The target was a bacterial uroporphyrin-III methyltransferase, or possibly a single domain of it. Its binding site consisted largely of loops with adjoining helices, and mixed arginines and lysines with tryptophans and other nonpolar residues.

The target sequence was: MAEPSVHFSIKRIYEPRAPGDGTRVLIDRLWPRGMTKAEARIDQWLKAVAPSPALRKWFGHDPANWAEFVQRYRAELAANAEVVDQLRAMDGKVTLLYAAHDQQHNHALVLLDFLQSPRKA

The starting design was a 72-residue minibinder: SLQEEAMKKLDKEYDRIAKIFKENPGLTEKEIEDYYDMFFELLEELEEFLSSEVQDYYIEKMSNLYKKKLNQ

Folding the sequences together gives this model.
């Protein structure tokens, strides 16, 4: 039933803003290349939820590293309950924004799945 | 102040990159991205000394420089 009060989606920040985006949260550590604040129209820049700099650099956008990246980033998110709880406490539609070109192998997919996973304990 | 010192470092790095961009029309997109990333890593290093307004100023300033260079 209406159990979750927040609904997440992901979107590249370079795609046009849409009215249905709701709250727009940037989840990258570094500011997206070539975007001004006015162009980005973000509501929040939540740097702390992004992969650590060491993990990002190790991953290097290499799809061969994807399975291990998923495991390591999920471990970082599990250890970062405060920022994850910030997201889960939001209300309504929340669009998680990312800059990476690879739409199949990026941290936004991992975060989305993490946020949508049921909590049993 | 610590904010004034951090701003001097950021101004110096911005000016260095702007000069490189102006004097080097043949930079590859990768090289331009690398300079952008160097600036924002410096901004991240110094962010604890900066008000949010000052951080926004440098974000806008560097983002505009980057866009201008890519449009050449």
């Amino acid at each position: 039933m209406a159990e979750p009060s927040v609904h997440f989606s992901i979107k590249r920040i370079y795609e046009p803003r849409a009215p249905g985006d709701g709250t727009r949260v940037l989840i990258d550590r570094l500011w997206p290349r070539g975007m001004t604040k006015a162009e980005a129209r973000i509501d929040q820049w939540l740097k702390a939820v992004a992969p650590s700099p060491a993990l990002r650099k190790w991953f290097g956008h290499d799809p061969a590293n994807w399975a291990e990246f998923v495991q390591r980033y999920r471990a970082e998110l599990a250890a970062n309950a405060e920022v994850v709880d910030q997201l889960r406490a939001m209300d309504g539609k929340v669009t998680l924004l990312y800059a990476a070109h690879d739409q199949q192998h990026n941290h936004a997919l991992v975060l989305l799945d993490f946020l949508q996973s049921p909590r049993k304990a | 102040s610590l904010q004034e010192e951090a701003m001097k470092k950021l101004d110096k790095e911005y000016d260095r990159i702007a000069k490189i961009f102006k004097e080097n029309p043949g930079l590859t997109e990768k090289e331009i991205e690398d300079y952008y990333d160097m600036f924002f890593e410096l901004l991240e290093e110094l962010e604890e000394f900066l008000s949010s307004e000052v951080q926004d100023y440098y974000i806008e300033k560097m983002s505009n420089l980057y866009k201008k260079k890519l449009n050449q």

The binder's second helix lay along target residues Arg29 to Arg33 and reached Lys47, while its third helix followed the same loop onward to Lys37 and Glu39. All structures and binding effects described here were computed rather than measured, and may be mistaken.

It was K67R, in the binder's third helix, that was evaluated first, and the variant was predicted to bind about as tightly as the starting design. Lys67 had touched target Gly34 and formed a salt bridge with Glu39. Arginine kept only the salt bridge, suggesting that either positive side chain could serve. Lysine was retained.

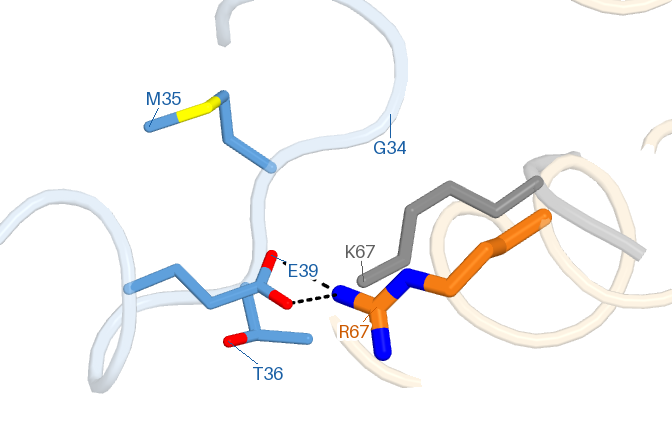
The K67R change is shown with the old side chain in gray, the new one in orange, and target Gly34, Met35, Thr36 and Glu39 in blue. Each close-up shows one of several predicted models, with close polar atoms joined by dashes; the text goes by what most predictions agree on, which may be fewer bonds.

Relative to the best design so far, still the starting one, S63F was predicted to bind worse. Ser63, in the third helix, had hydrogen-bonded to the backbone of target Met35 and rested against Thr36. The variant could not be placed reliably on the target, so its contacts were unknown. A bulky ring without a hydroxyl may have fitted poorly so near the loop, and the change was dropped.

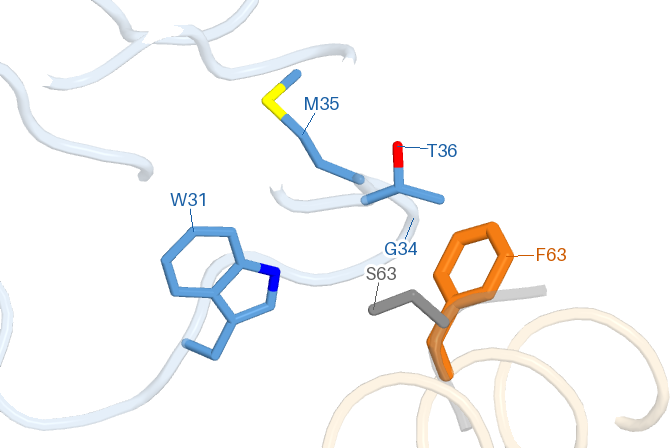
The S63F change is shown with target Trp31, Gly34, Met35 and Thr36.

Our calculations indicated that E60D, also in the third helix, favored complex formation. The shorter aspartate preserved the contact with target Thr36 and the hydrogen bond to the Lys37 backbone, although it no longer lay against Lys37. Binder Ser63 meanwhile gained contact with target Gly34 and Met35, so the helix may have settled closer to the loop. E60D was carried forward.

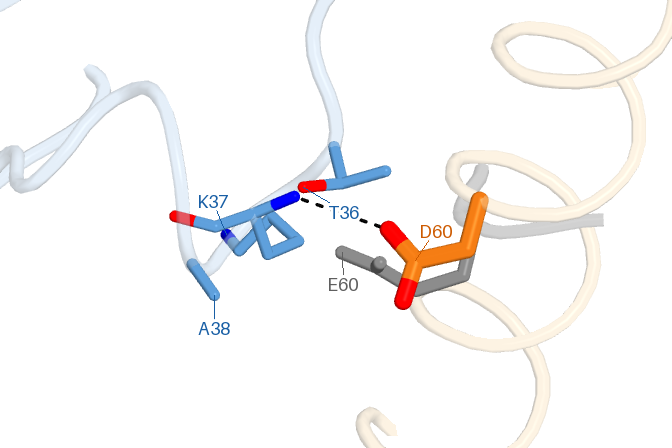
The E60D change is shown with target Thr36, Lys37 and Ala38.

The variant combining E33D and S63L was predicted to bind less tightly than the best design so far. In the second helix, Asp33 maintained the packing and salt bridge with target Arg33. Leu63 reached target Trp31 but gave up the hydrogen bond to the Met35 backbone. Elsewhere, the binder lost packing against target Thr36 and Lys37 while gaining contacts with Lys47, Pro53 and Arg56. The missing hydroxyl was a plausible cause, although the changes were not separated, and neither was kept.

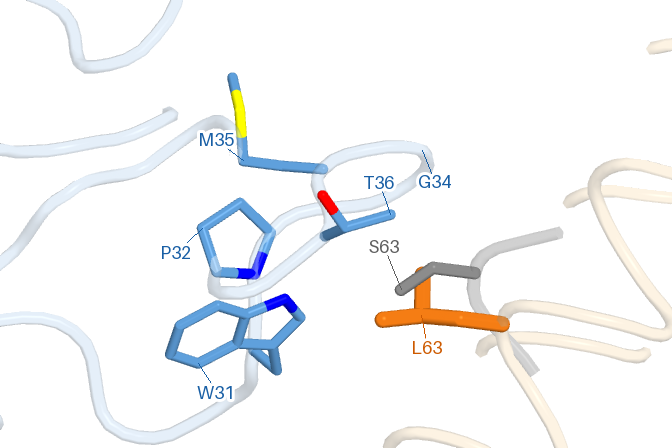
The S63L change is shown with target Trp31, Pro32, Gly34, Met35 and Thr36.

When E44D was evaluated in the second helix, the result was a tighter predicted binder than the best design so far. Glu44 had leaned against target Arg29 and paired with its charge, whereas Asp44 formed salt bridges with both Arg29 and Lys47. The shorter side chain apparently placed its carboxylate where these basic residues could share it, and the change was adopted.

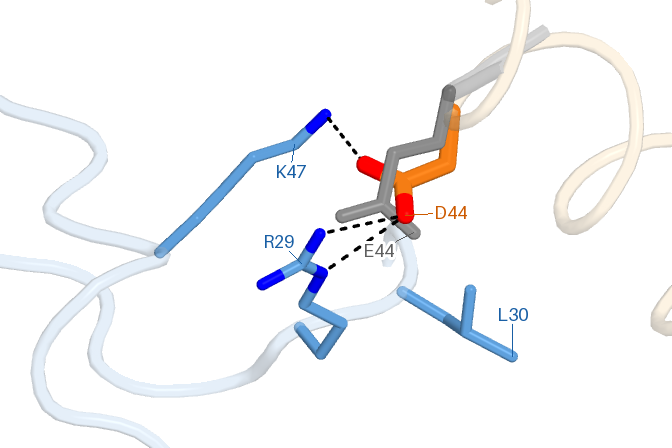
The E44D change is shown with target Arg29, Leu30 and Lys47.

Compared with that design, F40W together with D60N was expected to bind far worse. Trp40, in the second helix, kept the contact with target Trp31 and extended to Leu30. Asn60 met target Thr36 and the Lys37 backbone just as aspartate had. These contacts did not explain the loss, which could have reflected the larger ring, the removal of a negative charge, or both. The pair was discarded.

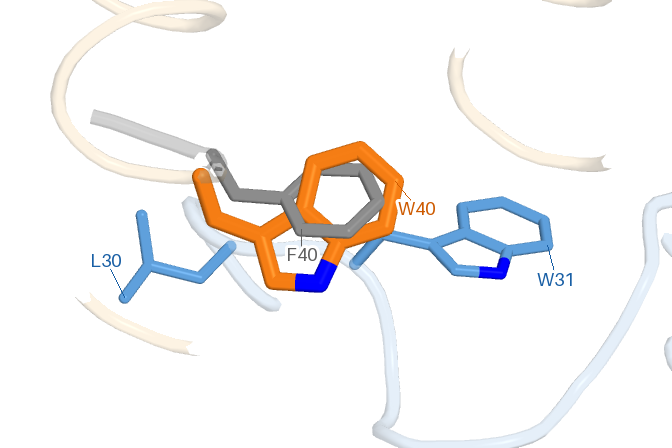
The F40W change is shown with target Leu30 and Trp31.

The calculations indicated that E47K, in the second helix, strongly disfavored complex formation. Binder Glu47 had formed a salt bridge with the identically numbered target Lys47. The new lysine still touched that residue, but the bridge was gone and a positive charge now faced a basic surface, which probably accounted for the penalty. Glutamate stayed.

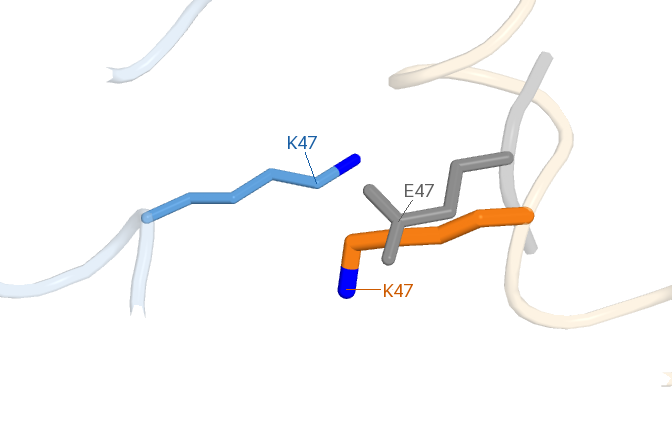
The binder's E47K change is shown with target Lys47.

The variant carrying both E33Q and E47K was predicted to bind far less tightly than the best design so far. Gln33 remained against target Arg33, with a hydrogen bond replacing the salt bridge. Binder Lys47 again lacked the bridge to target Lys47, and here lay near the like charge of target Arg29. Since E47K alone had produced a large loss, the effect of E33Q could not be judged. Neither change was retained.

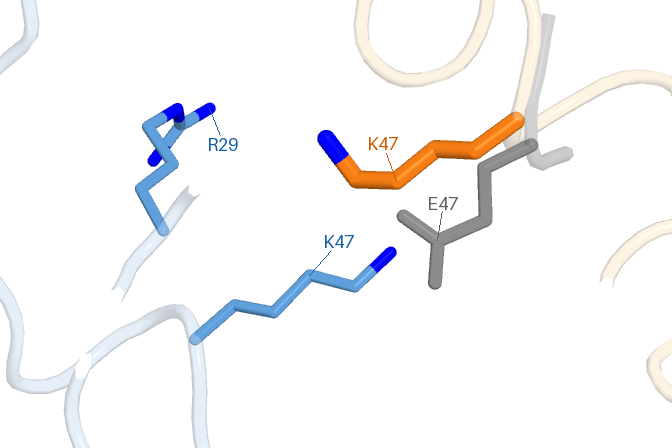
The binder's E47K change is shown with target Arg29 and Lys47.

It was D44Y that was evaluated next, and the modelled binding was much looser than that of the best design so far. Tyrosine spread across target Arg29, Leu30, Trp45 and Lys47 and hydrogen-bonded to the Trp31 backbone. However, the salt bridges to Arg29 and Lys47 disappeared, and binder Glu41 lost touch with target Leu30. Charge pairing seemed to matter more here than broad contact, and Asp44 remained.

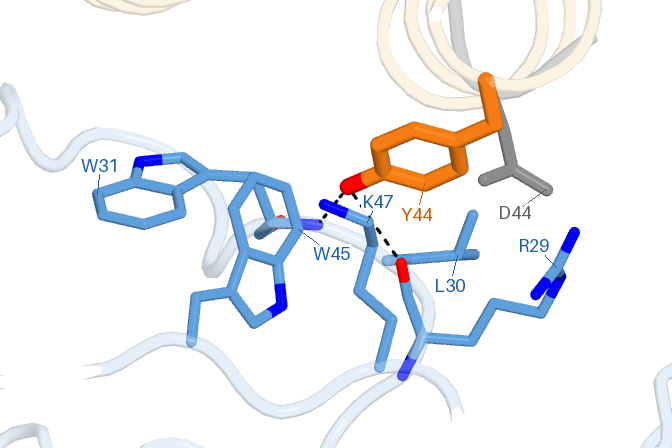
The D44Y change is shown with target Arg29, Leu30, Trp31, Trp45 and Lys47.

Relative to the best design so far, I59L in the third helix was computed to bind worse. Ile59 had nestled among target Trp31, Lys37 and Trp45, while leucine reached only the tryptophans. Because these side chains are isomers, the difference pointed to shape rather than size. The change was set aside.

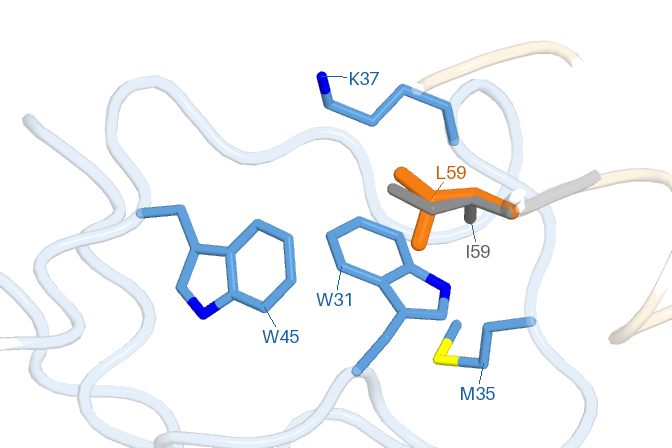
The I59L change is shown with target Trp31, Met35, Lys37 and Trp45.

According to our calculations, Y36H in the second helix favored complex formation. Tyr36 had lain against target Pro32 and Arg33 and hydrogen-bonded to the Pro32 backbone. Histidine kept only the Arg33 contact, and binder Ser63 lost its packing against target Gly34 and Met35. The contacts therefore offered no explanation for the gain. Y36H was carried forward.

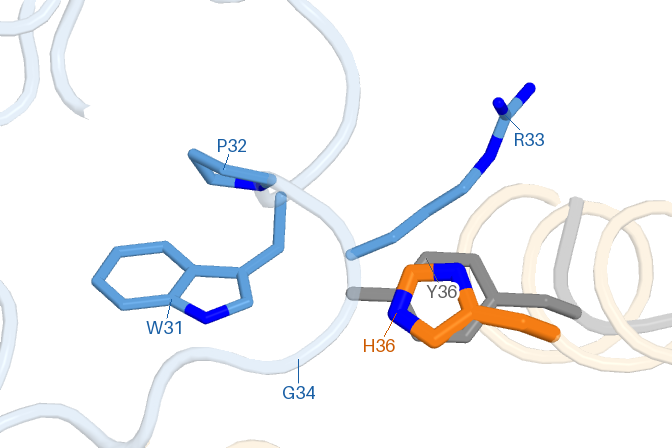
The Y36H change is shown with target Trp31, Pro32, Arg33 and Gly34.

The variant with L43F and S63T was predicted to bind more tightly than the best design so far. Leu43, in the second helix, had made no lasting contact with the target, whereas phenylalanine reached target Trp45. Thr63 preserved serine's hydrogen bond to the target Met35 backbone and its contact with Thr36, and also fitted against Gly34 and Met35. Binder Phe40 gained contact with target Leu30 as well. The new ring, the added methyl group or both could have helped, and the changes were adopted together.

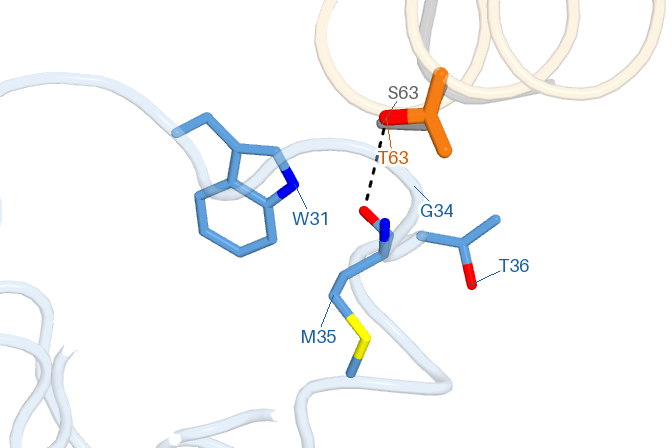
The S63T change is shown with target Trp31, Gly34, Met35 and Thr36.

Evaluation of D37W, in the second helix, gave a binder predicted to be about as tight as the best design so far. Tryptophan kept aspartate's contact with target Leu30 but forfeited the salt bridge to Arg33. Binder His36 gained hydrogen bonds to the target backbone at Trp31 and Arg33, while packing shifted around target Leu30 and loosened at Lys37. Gains and losses may have cancelled, and Asp37 was left in place.

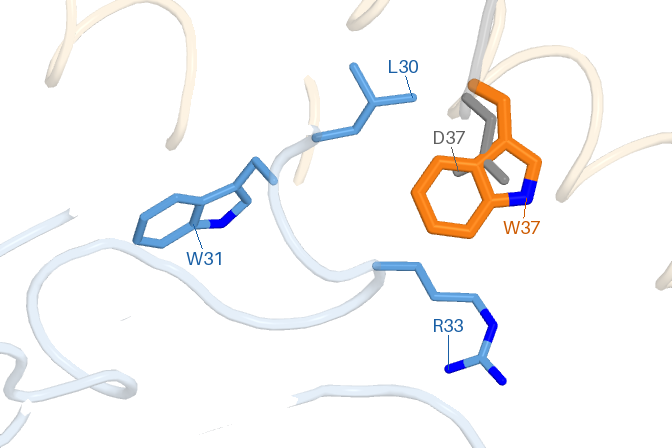
The D37W change is shown with target Leu30, Trp31 and Arg33.

Against the same design, E41F combined with D44L was expected to bind worse. In the second helix, Glu41 had formed salt bridges with target Arg56 and Lys57, and Asp44 with target Arg29 and Lys47. Both replacements touched target Leu30, and Leu44 still lay against target Arg29 and Lys47, but those bridges were lost. Nonpolar contact apparently could not compensate, although the share of each change was unresolved. Both acidic residues were kept.

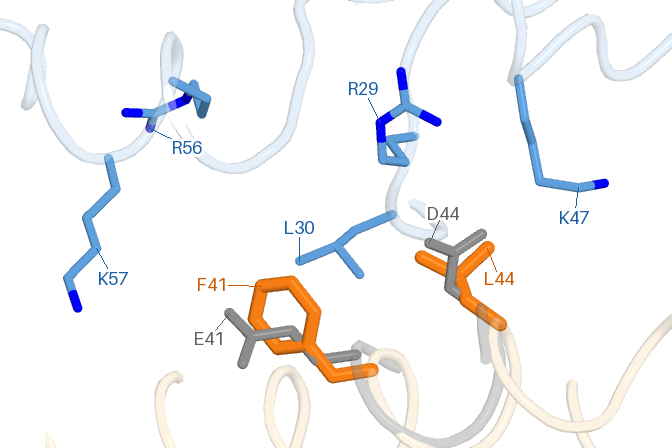
The D44L and E41F changes are shown with target Arg29, Leu30, Lys47, Arg56 and Lys57.

Our calculations indicated that F40V disfavored complex formation. Phe40 had covered target Leu30 and Trp31, whereas valine reached only Leu30. Nearby, binder Asp44 gained contact with that leucine and binder Asp37 lost it. Valine was probably too short to replace the aromatic packing against the tryptophan, and the change was not kept.

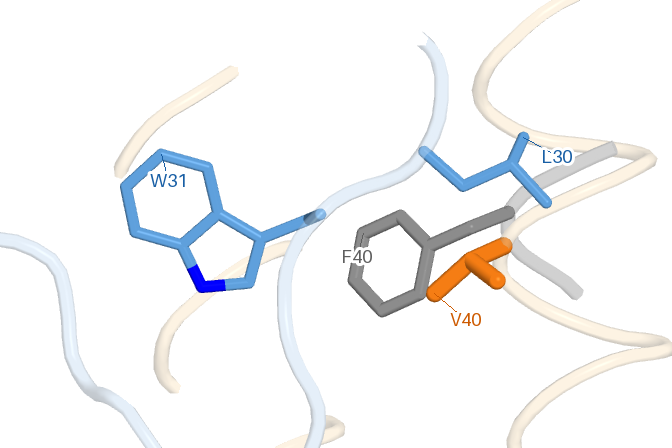
The F40V change is shown with target Leu30 and Trp31.

The I59F variant was predicted to bind far less tightly than the best design so far. Phenylalanine retained isoleucine's contacts with target Lys37 and Trp45 but lost Trp31. Binder Phe40 also parted from target Leu30, and binder Phe43 from target Trp45, suggesting that the larger side chain disturbed the surrounding nonpolar cluster. Isoleucine was retained.

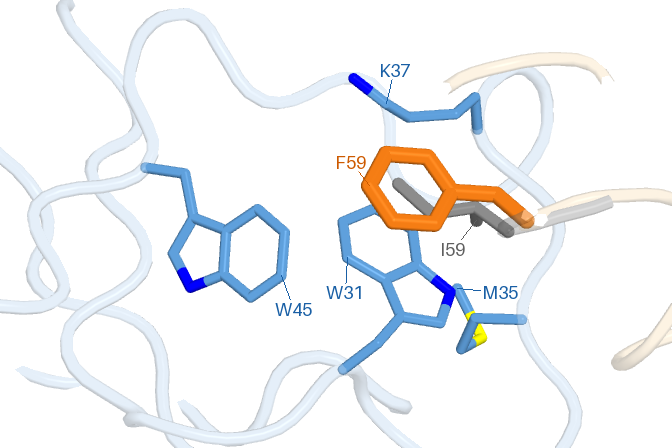
The I59F change is shown with target Trp31, Met35, Lys37 and Trp45.

The best design overall carried Y36H, L43F, E44D, E60D and S63T. It was predicted to bind far better than the starting design, and its interface was modelled with confidence.

Its sequence was: SLQEEAMKKLDKEYDRIAKIFKENPGLTEKEIEDYHDMFFELFDELEEFLSSEVQDYYIDKMTNLYKKKLNQ

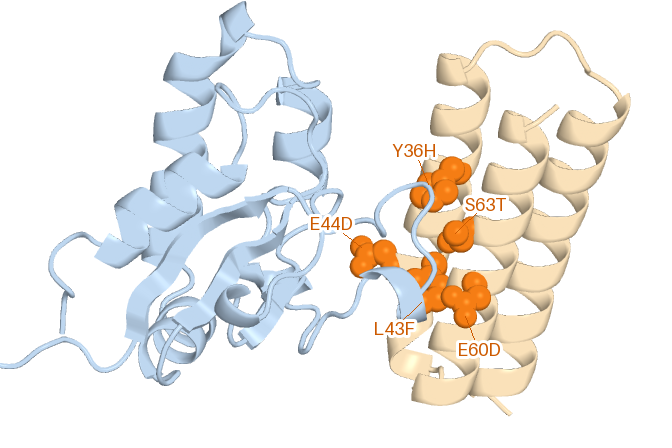
The whole final complex is shown with the target in pale blue, the binder in pale orange, and the side chains that differ from the start as orange spheres.

Taken together, the predictions favored a closely fitted nonpolar center, with binder Phe40, Phe43 and Ile59 against target Leu30, Trp31 and Trp45. Around it they favored acidic side chains, most clearly a short aspartate at binder position 44 and glutamate at 47, facing the basic patch of target Arg29 and Lys47. Binder Glu33, Asp37, Glu41 and Asp56 made further salt bridges, although Asp37 was replaceable and the others were not tested alone. Along the target loop, the preferred binder residues were histidine at 36, aspartate at 60 and a small hydroxyl-bearing side chain at 63, where threonine was assessed only together with Phe43. Either lysine or arginine served at 67. The predictions argued against a positive charge at binder position 47, a large uncharged residue at 44, a small residue at 40, a reshaped or enlarged side chain at 59, and nonpolar bulk that sacrificed the backbone hydrogen bond at 63.